Scientist: The target is an Imm41 family immunity protein from Moraxellaceae: MVDIEYNECNEIFFGIDSFNYFLEEENLWNVEKYWKLEYFLIKLCANLEDEQVLHRELVANLYYLSFSINNLINSHKDTSDFYEIKNFNEDEADYCRDRLNYIMRILWGRIPFNSHDYMITSNPLIQKELNLSK

The starting binder is: MSLEEQAREALEHKEESLRLAEKHKEELEELQQALRDASDEDRKRSRSQVVRGQLKYDQARQRHKFLAGVYQSVLDELAAQ

Modelled complex:
């Protein structure tokens, strides 16, 4: 059963401190906020591991979030497009995008959740959490 | 932070998000006009810009709706005191 409250999801999706707000409204790549977004998504994956049915609104928000990040990175890289993201590092953004796409596959149930998966344990906030539990 | 301070902050966020949504709507209208005027050479890029503008406007509307709800929740708490 999913224990994540709707308000917590909405802050990640729509909050003014969110990764997507800074990317979409400030045209600013903030990698620290990306790791916070990813940390939330990893926790969501764990909470949804055994769920067969997802709320439609949650699915729509997750879809938009993933689509927006990919689309804006592509727009920045497209030399025929006049769109620019500030503080953008292409290798870092591509790495984050590849990680995001992998995490989303876990979330949709295509890949089983595994708390020892390198893609999960290498998130800096997960690492911090693991070090505090030592 | 007091409920009164939370209300002021939430109102500022609600109003700013509305302004941003209105800005994105105006930009979308300009992009739609540019597409109508586009040469064959520019048409593909102009279509892509309209799609991006539409998505930005739609997201800004949803963000405003959320932040307006946050403001209302704080007002409801103040009324309950």
């Amino acid at each position: 059963m999913v224990d994540i409250e709707y308000n917590e999801c909405n802050e990640i999706f729509f909050g003014i401190d969110s990764f997507n707000y800074f990317l979409e409204e400030e045209n600013l790549w903030n990698v620290e906020k990306y790791w916070k977004l990813e940390y939330f998504l990893i926790k969501l994956c764990a909470n949804l591991e055994d769920e067969q049915v997802l709320h439609r609104e949650l699915v729509a928000n997750l879809y938009y979030l993933s689509f927006s990040i990919n689309n804006l990175i592509n727009s920045h890289k497209d030399t025929s497009d006049f769109y620019e993201i500030k503080n953008f590092n292409e290798d870092e953004a591509d790495y984050c995008r590849d990680r995001l796409n992998y995490i989303m596959r876990i979330l949709w149930g295509r890949i089983p959740f595994n708390s020892h998966d390198y893609m999960i344990t290498s998130n800096p906030l997960i690492q911090k959490e693991l070090n505090l539990s030592k | 932070m007091s409920l009164e301070e939370q209300a002021r902050e939430a109102l500022e966020h609600k109003e700013e998000s509305l302004r941003l949504a209105e800005k994105h709507k105006e930009e979308l209208e300009e992009l739609q006009q540019a597409l109508r005027d586009a040469s064959d050479e520019d048409r593909k890029r102009s279509r892509s810009q309209v799609v991006r503008g539409q998505l930005k406007y739609d997201q800004a509307r949803q963000r405003h709706k959320f932040l307006a709800g946050v403001y209302q929740s704080v007002l409801d708490e103040l009324a309950a005191q």

Colleague: All the structures and outcomes here are computed predictions, with no experimental check.

Scientist: The first variant changes the binder with Leu20Asn in helix 1 and Arg52Asn, Lys56Gln and Arg63Ile in helix 2. The starting design has no reliable placement on the target, so these residues have no known partners. True or false: the mutations would favor binding.

Colleague: False; they are predicted to disfavor it. The variant has no reliable placement either, so contacts can't say why. The starting design remains the parent, the best so far, on which the next variant is built.

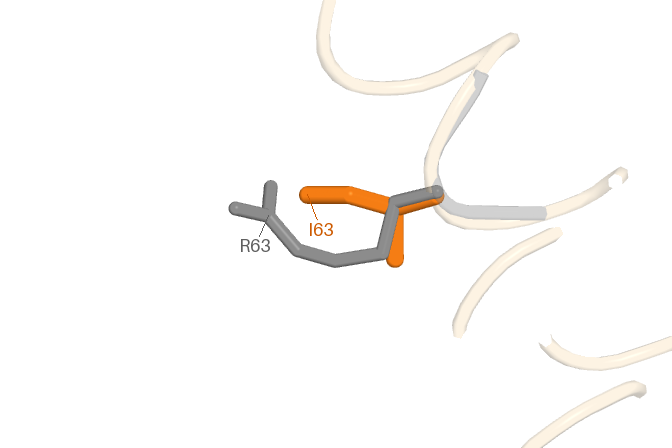
Arg63Ile, with the old binder overlaid on the new pose; close-ups show old side chains in gray, new ones in orange and target residues in blue, though none is near enough here. These views use one predicted model apiece and draw its polar contacts as dashes; the text counts only contacts that most of the models share.

Scientist: Does Leu20Ser alone, a small polar side chain in place of a hydrophobic one, favor binding or disfavor it?

Colleague: Neither, it seems from the prediction. The binder's position stays uncertain, and the parent keeps Leu20.

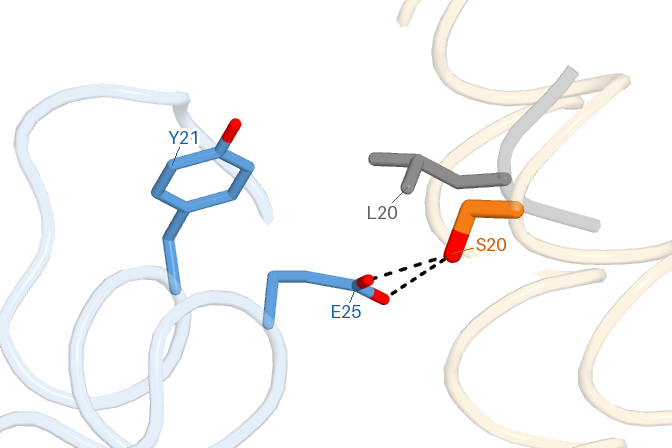
Leu20Ser, with target Tyr21 and Glu25.

Scientist: Does predicted binding, such as it is, survive His13Tyr and Leu20Thr in helix 1 with Arg63Lys and Phe66Leu in helix 2?

Colleague: No, it weakens. There is no dependable interface to interpret, and none of the four is kept.

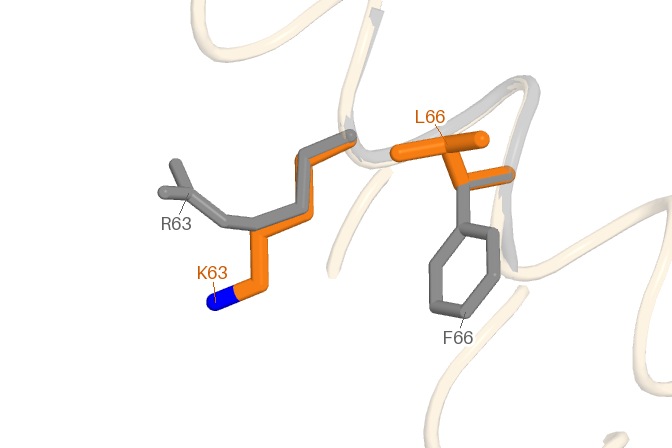
Arg63Lys and Phe66Leu, with the old binder overlaid on the new pose and no target residue close enough to draw.

Scientist: True or false: relative to the parent, two lysines in helix 2, Gln59Lys and Arg63Lys, would favor binding.

Colleague: False; they are expected to disfavor it. With neither design convincingly docked, the cause is unclear, and the parent stays.

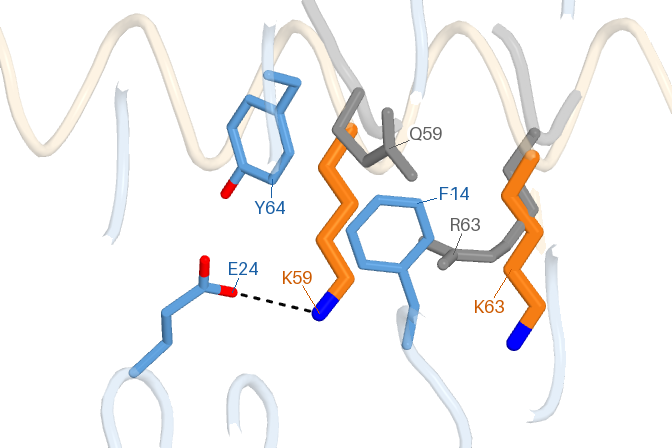
Gln59Lys and Arg63Lys, with the old binder overlaid on the new pose, beside target Phe14, Glu24 and Tyr64.

Scientist: His24Leu makes a spot on helix 1 more hydrophobic. Does that favor binding or disfavor it?

Colleague: Disfavors it, by the prediction. Again there are no trustworthy contacts to explain it, and the binder keeps His24.

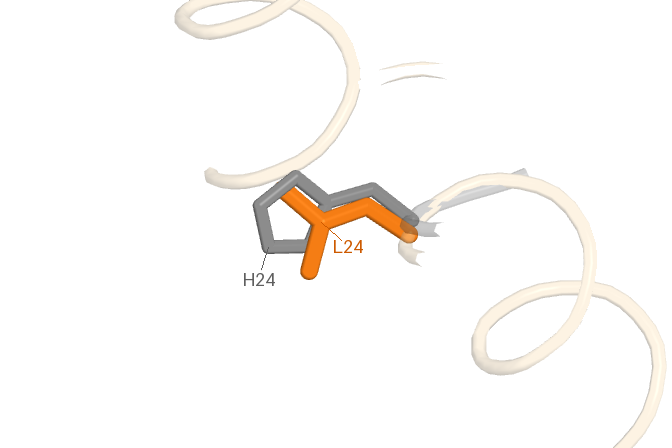
His24Leu, with the old binder overlaid on the new pose and no target residue within drawing range.

Scientist: Does binding hold up under Arg52Tyr, Gln62Phe, Arg63Met and Leu67Lys, all in helix 2?

Colleague: No, modelled binding weakens. The pose is still unsettled, and no single mutation can be blamed. All are dropped.

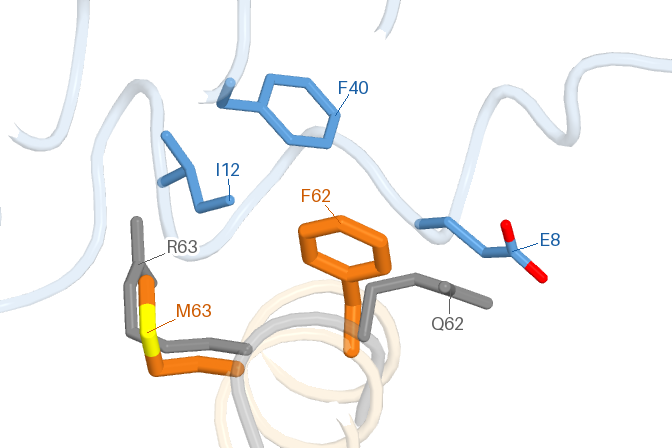
Arg63Met and Gln62Phe, with the old binder overlaid on the new pose, beside target Glu8, Ile12 and Phe40.

Scientist: Phe66Tyr adds a hydroxyl to a helix 2 ring with no established partner. True or false: it would favor binding.

Colleague: True, as predicted, and the binder now takes a well-defined position. Its Tyr66 rests against target Asn10, Glu11 and Phe14 and hydrogen bonds to Glu11. The hydroxyl probably anchors the ring by donating a bond that phenylalanine cannot. This variant becomes the parent.

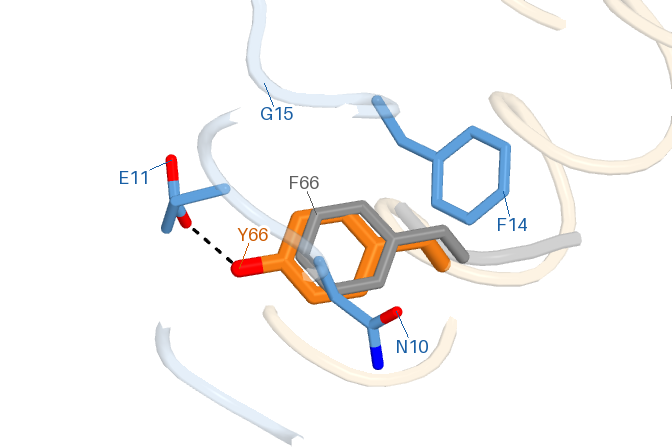
Phe66Tyr, with target Asn10, Glu11 and Phe14.

Scientist: Tyr66Asn swaps that ring on target Asn10, Glu11 and Phe14 for a short amide. Does it favor binding or disfavor it?

Colleague: Strongly disfavors it, in the prediction, and the defined pose disappears. Asparagine can hydrogen bond, but it likely lacks the reach and broad surface to engage target Glu11 and Phe14 together. Tyr66 stays.

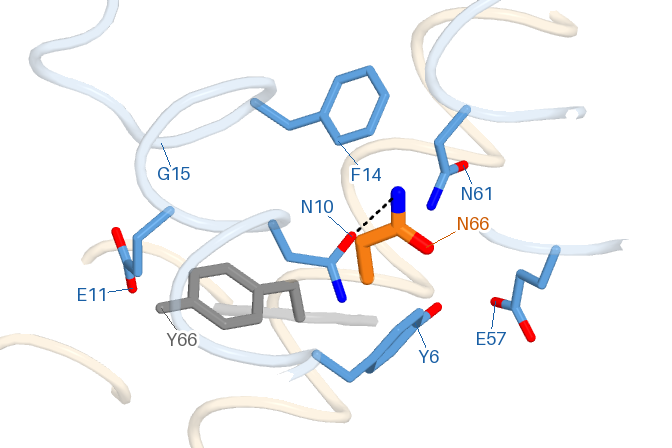
Tyr66Asn, with target residues including Asn10, Glu11 and Phe14.

Scientist: Binder His13 touches target Ile16. Binder Arg63 hydrogen bonds to the backbone of target Phe13 and Phe14, lies against Phe14 and Tyr21, and forms salt bridges with Glu24 and Glu25. Does binding survive His13Tyr with Arg63Ile intact?

Colleague: No, predicted binding weakens sharply, and the placement becomes unreliable. Isoleucine can replace none of arginine's polar interactions, a plausible cause, though His13Tyr may contribute. The parent stands.

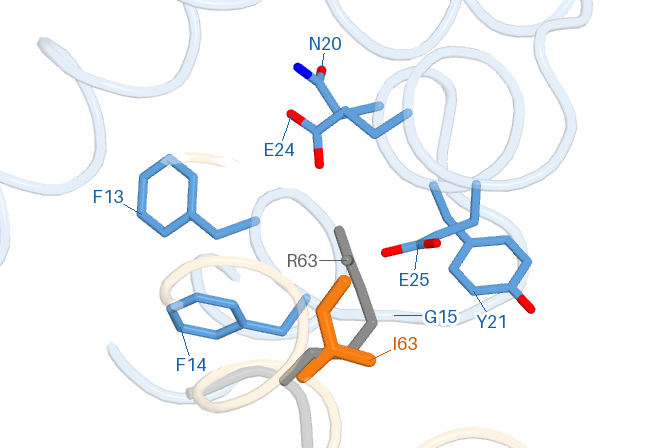
Arg63Ile, overlaid on the parent's pose, with target residues including Phe13, Phe14, Tyr21, Glu24 and Glu25.

Scientist: Binder Arg52 hydrogen bonds to target Ser75 and pairs with Asp81, while binder Tyr66 holds the patch around target Glu11. True or false: Arg52Asn with Tyr66Arg would favor binding.

Colleague: False; computed binding is far worse, with no clear docking. Asparagine cannot make the salt bridge, and flexible arginine may be a poor substitute for a ring. Either could be responsible, and neither is kept.

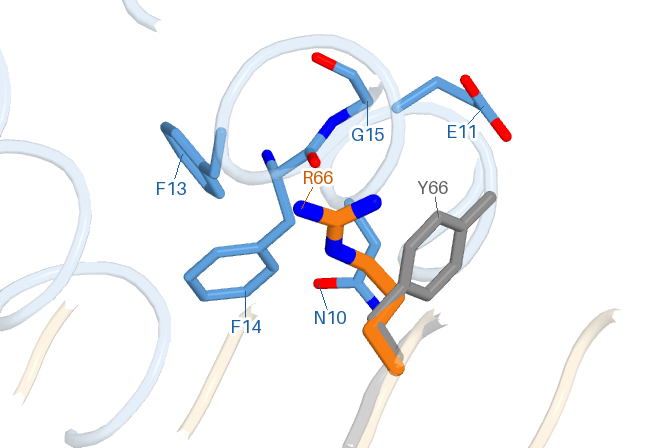
Tyr66Arg, overlaid on the parent's pose, with target residues including Asn10, Glu11 and Phe14.

Scientist: In helix 1, binder Leu20 sits against target Tyr21 and Glu25. Does Leu20Phe favor binding or disfavor it?

Colleague: It is predicted to disfavor it greatly. The binder loses its settled position, perhaps because the larger, rigid ring doesn't fit where leucine does. Leu20 stays.

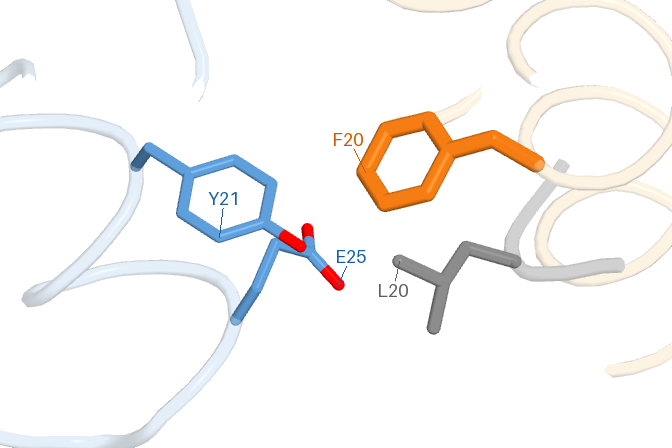
Leu20Phe, with target Tyr21 and Glu25.

Scientist: Binder Lys56, in helix 2, only grazes target Tyr64. Does binding survive Lys56Phe intact?

Colleague: Yes, and predicted binding improves by a lot. Phe56 nestles against target Glu24, Leu72 and Tyr83, and binder Arg52 now also contacts Leu72 and Tyr83. The ring seems to cover a largely hydrophobic patch that lysine left unused. This is the new parent.

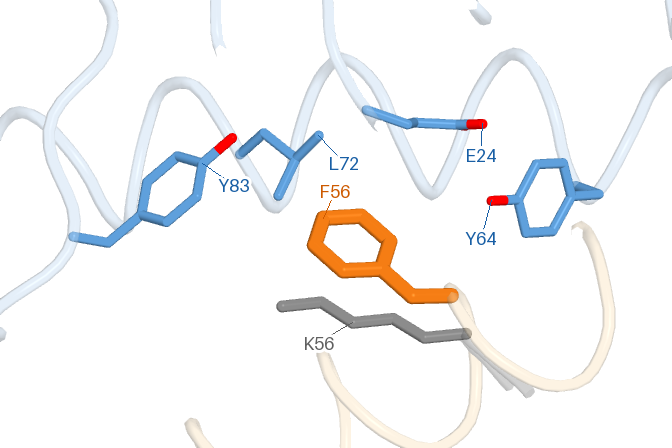
Lys56Phe, with target Glu24, Tyr64, Leu72 and Tyr83.

Scientist: In helix 2, binder Gln49 brushes target Asp81 and Phe82, and binder Glu77 has no lasting contact. True or false: Gln49Ala with Glu77Arg would favor binding.

Colleague: True, according to the prediction. Neither new residue steadily touches the target, but binder Ser48 gains a hydrogen bond to target Asp81. Alanine may steady the helix, or the added positive charge may suit this acidic site. Their effects can't be separated, and both carry forward.

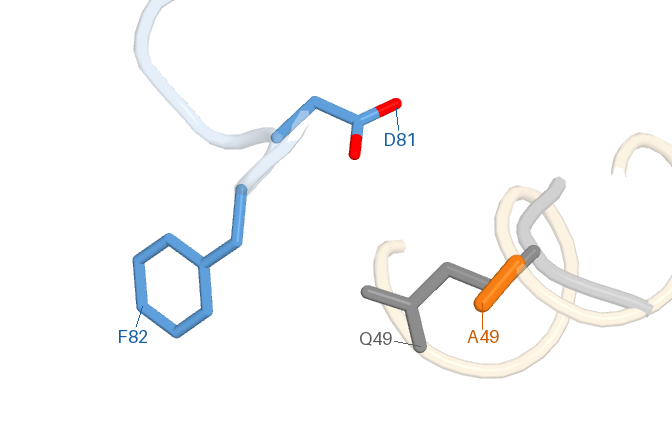
Gln49Ala, with target Asp81 and Phe82.

Scientist: On the same helix, binder Lys44 just reaches target Asp78 and Ser80, and binder Leu67 skims target Ile16. Do Lys44Ala and Leu67Val together favor binding or disfavor it?

Colleague: They heavily disfavor modelled binding, and the pose becomes uncertain. Such light contacts don't explain so large a loss. Removing a charge near an aspartate might matter, as might valine's poor fit in helices. The parent is unchanged.

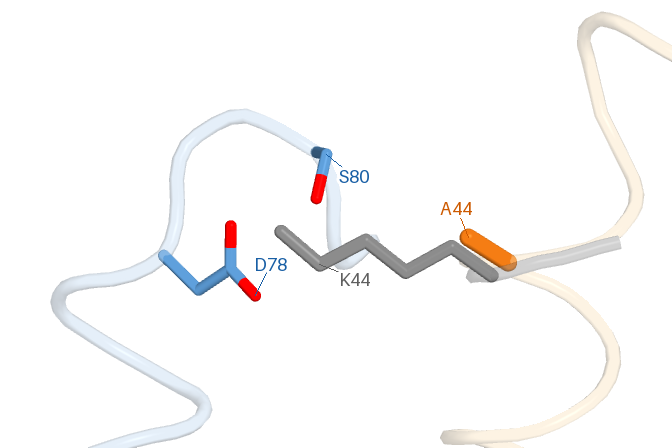
Lys44Ala, with target Asp78 and Ser80.

Scientist: Binder Tyr66 still lies on target Asn10, Glu11 and Phe14, hydrogen bonded to Glu11. Does binding survive Tyr66Leu intact?

Colleague: No, it is expected to weaken greatly. Leu66 touches target Asn10 and Glu11 but loses Phe14 and the hydrogen bond. Binder Gln62 also leaves Phe14, binder Gln59 trades its bond to target Glu24 for contact with Phe14 and Tyr64, and binder Leu55 picks up Tyr64. Taken with phenylalanine and asparagine, this suggests position 66 needs both ring and hydroxyl. Tyr66 stays.

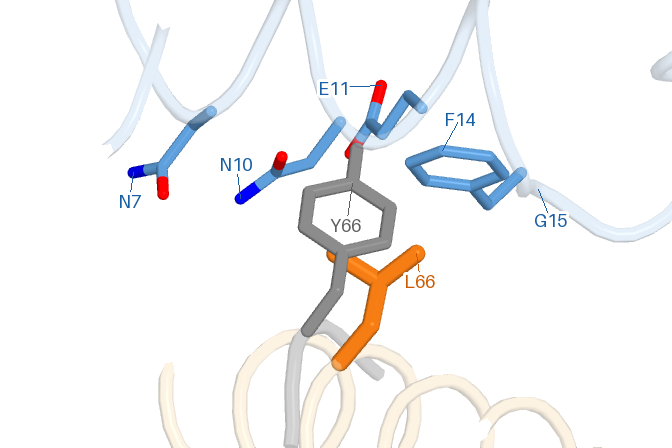
Tyr66Leu, with target residues including Asn10, Glu11 and Phe14.

Scientist: Binder Arg52 lies along target Leu72 and Tyr83, hydrogen bonds to Ser75 and forms a salt bridge with Asp81. True or false: Arg52Lys, which keeps the charge, would favor binding.

Colleague: False; predicted binding falls steeply. Lys52 retains target Leu72, Ser75 and Asp81 but loses Tyr83. Binder Arg45 also loses its contact with target Phe82, binder Ser48 its bond to Asp81, and binder Leu55 its contact with Leu72. Charge alone appears insufficient: arginine's length and flat guanidinium group may hold this region together. Arg52 stays.

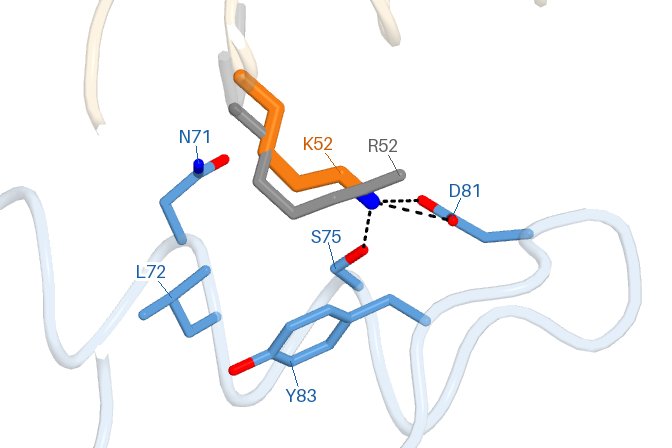
Arg52Lys, with target Asn71, Leu72, Ser75, Asp81 and Tyr83.

Scientist: Binder Gln59 touches and hydrogen bonds to target Glu24. Binder Arg63 bonds to target Phe14's backbone, contacts Phe14 and Tyr21, and pairs with Glu24 and Glu25. Does Gln59Glu with Arg63Met favor binding or disfavor it?

Colleague: Disfavors it severely, as computed, leaving no dependable pose. The pair adds a negative charge and removes a positive one beside the target's glutamates, so repulsion and lost bonds are both plausible. Neither mutation is kept.

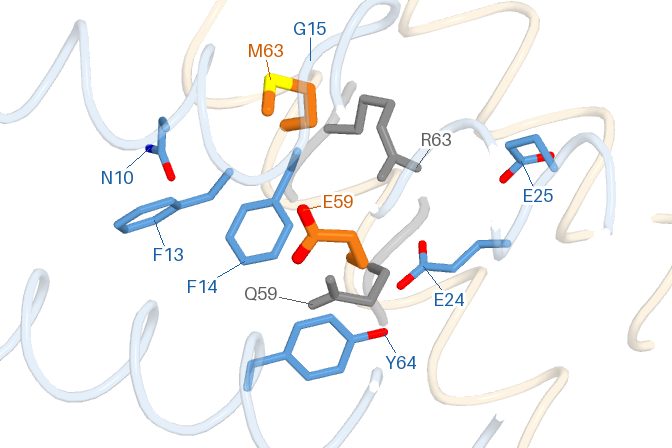
Gln59Glu and Arg63Met, with target residues including Phe14, Glu24 and Glu25.

Scientist: Binder Glu30 and Gln33, in helix 1, have no regular target partners. In helix 2, binder Leu55 meets target Phe67, Ser68 and Leu72, and binder Gln59 bonds to target Glu24. Does binding survive Glu30Gln, Gln33Ala, Leu55Ile and Gln59Ser intact?

Colleague: Yes, and it is predicted to improve. Ile55 contacts target Phe67, Ser68 and Asn71, and Ser59 keeps the hydrogen bond to Glu24, though binder Arg63 loses its salt bridge to target Glu25. Better packing or less negative charge could help, but no mutation can be credited alone. All four enter the parent.

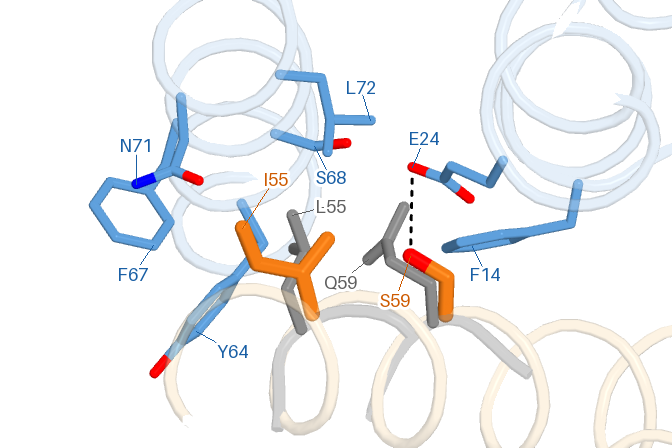
Leu55Ile and Gln59Ser, with target residues including Glu24, Phe67, Ser68, Asn71 and Leu72.

Scientist: Binder Val51, in helix 2, leans on target Phe67. True or false: Val51Glu would favor binding.

Colleague: False; predicted binding is about the same. Glu51 makes no persistent contact, which suggests the valine's contact contributes little. The parent keeps Val51.

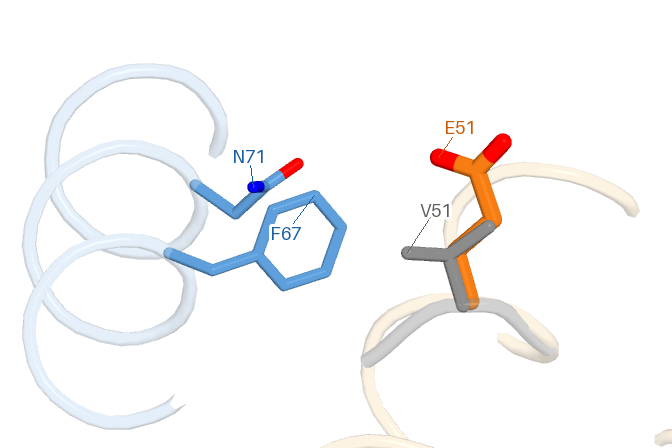
Val51Glu, with target Phe67 and Asn71.

Scientist: Which design is best overall?

Colleague: The current parent, predicted to bind far better than the start. It carries Glu30Gln, Gln33Ala, Gln49Ala, Leu55Ile, Lys56Phe, Gln59Ser, Phe66Tyr and Glu77Arg: MSLEEQAREALEHKEESLRLAEKHKEELEQLQAALRDASDEDRKRSRSAVVRGQIFYDSARQRHKYLAGVYQSVLDRLAAQ

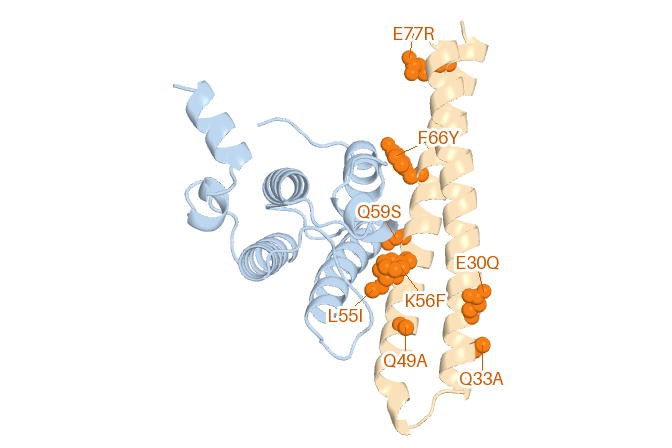
The whole final complex, with the target in pale blue, the binder in pale orange and side chains that differ from the start as orange spheres.

Scientist: What does this target want from a binder?

Colleague: The predictions favor aromatic rings and arginines spaced along helix 2. The clearest cases are tyrosine at binder position 66, covering target Phe14 and bonding to Glu11; phenylalanine at 56, against target Leu72 and Tyr83; and arginine at 52, reaching target Ser75, Asp81 and Tyr83. Arginine at 63, linking target Phe14's backbone to Glu24, also looks important, though it never changes alone.

In support, they favor a neutral hydrogen bond donor at 59 for target Glu24, an aliphatic side chain at 55 for target Phe67, and leucine over phenylalanine at 20, which joins binder His24 against target Glu25. Position 51 seems more tolerant.

They argue against giving up the ring or hydroxyl at 66, or treating lysine as equivalent to arginine at 52. Less certainly, because the mutations come in pairs, they warn against an acid at 59, alanine at 44 and valine at 67.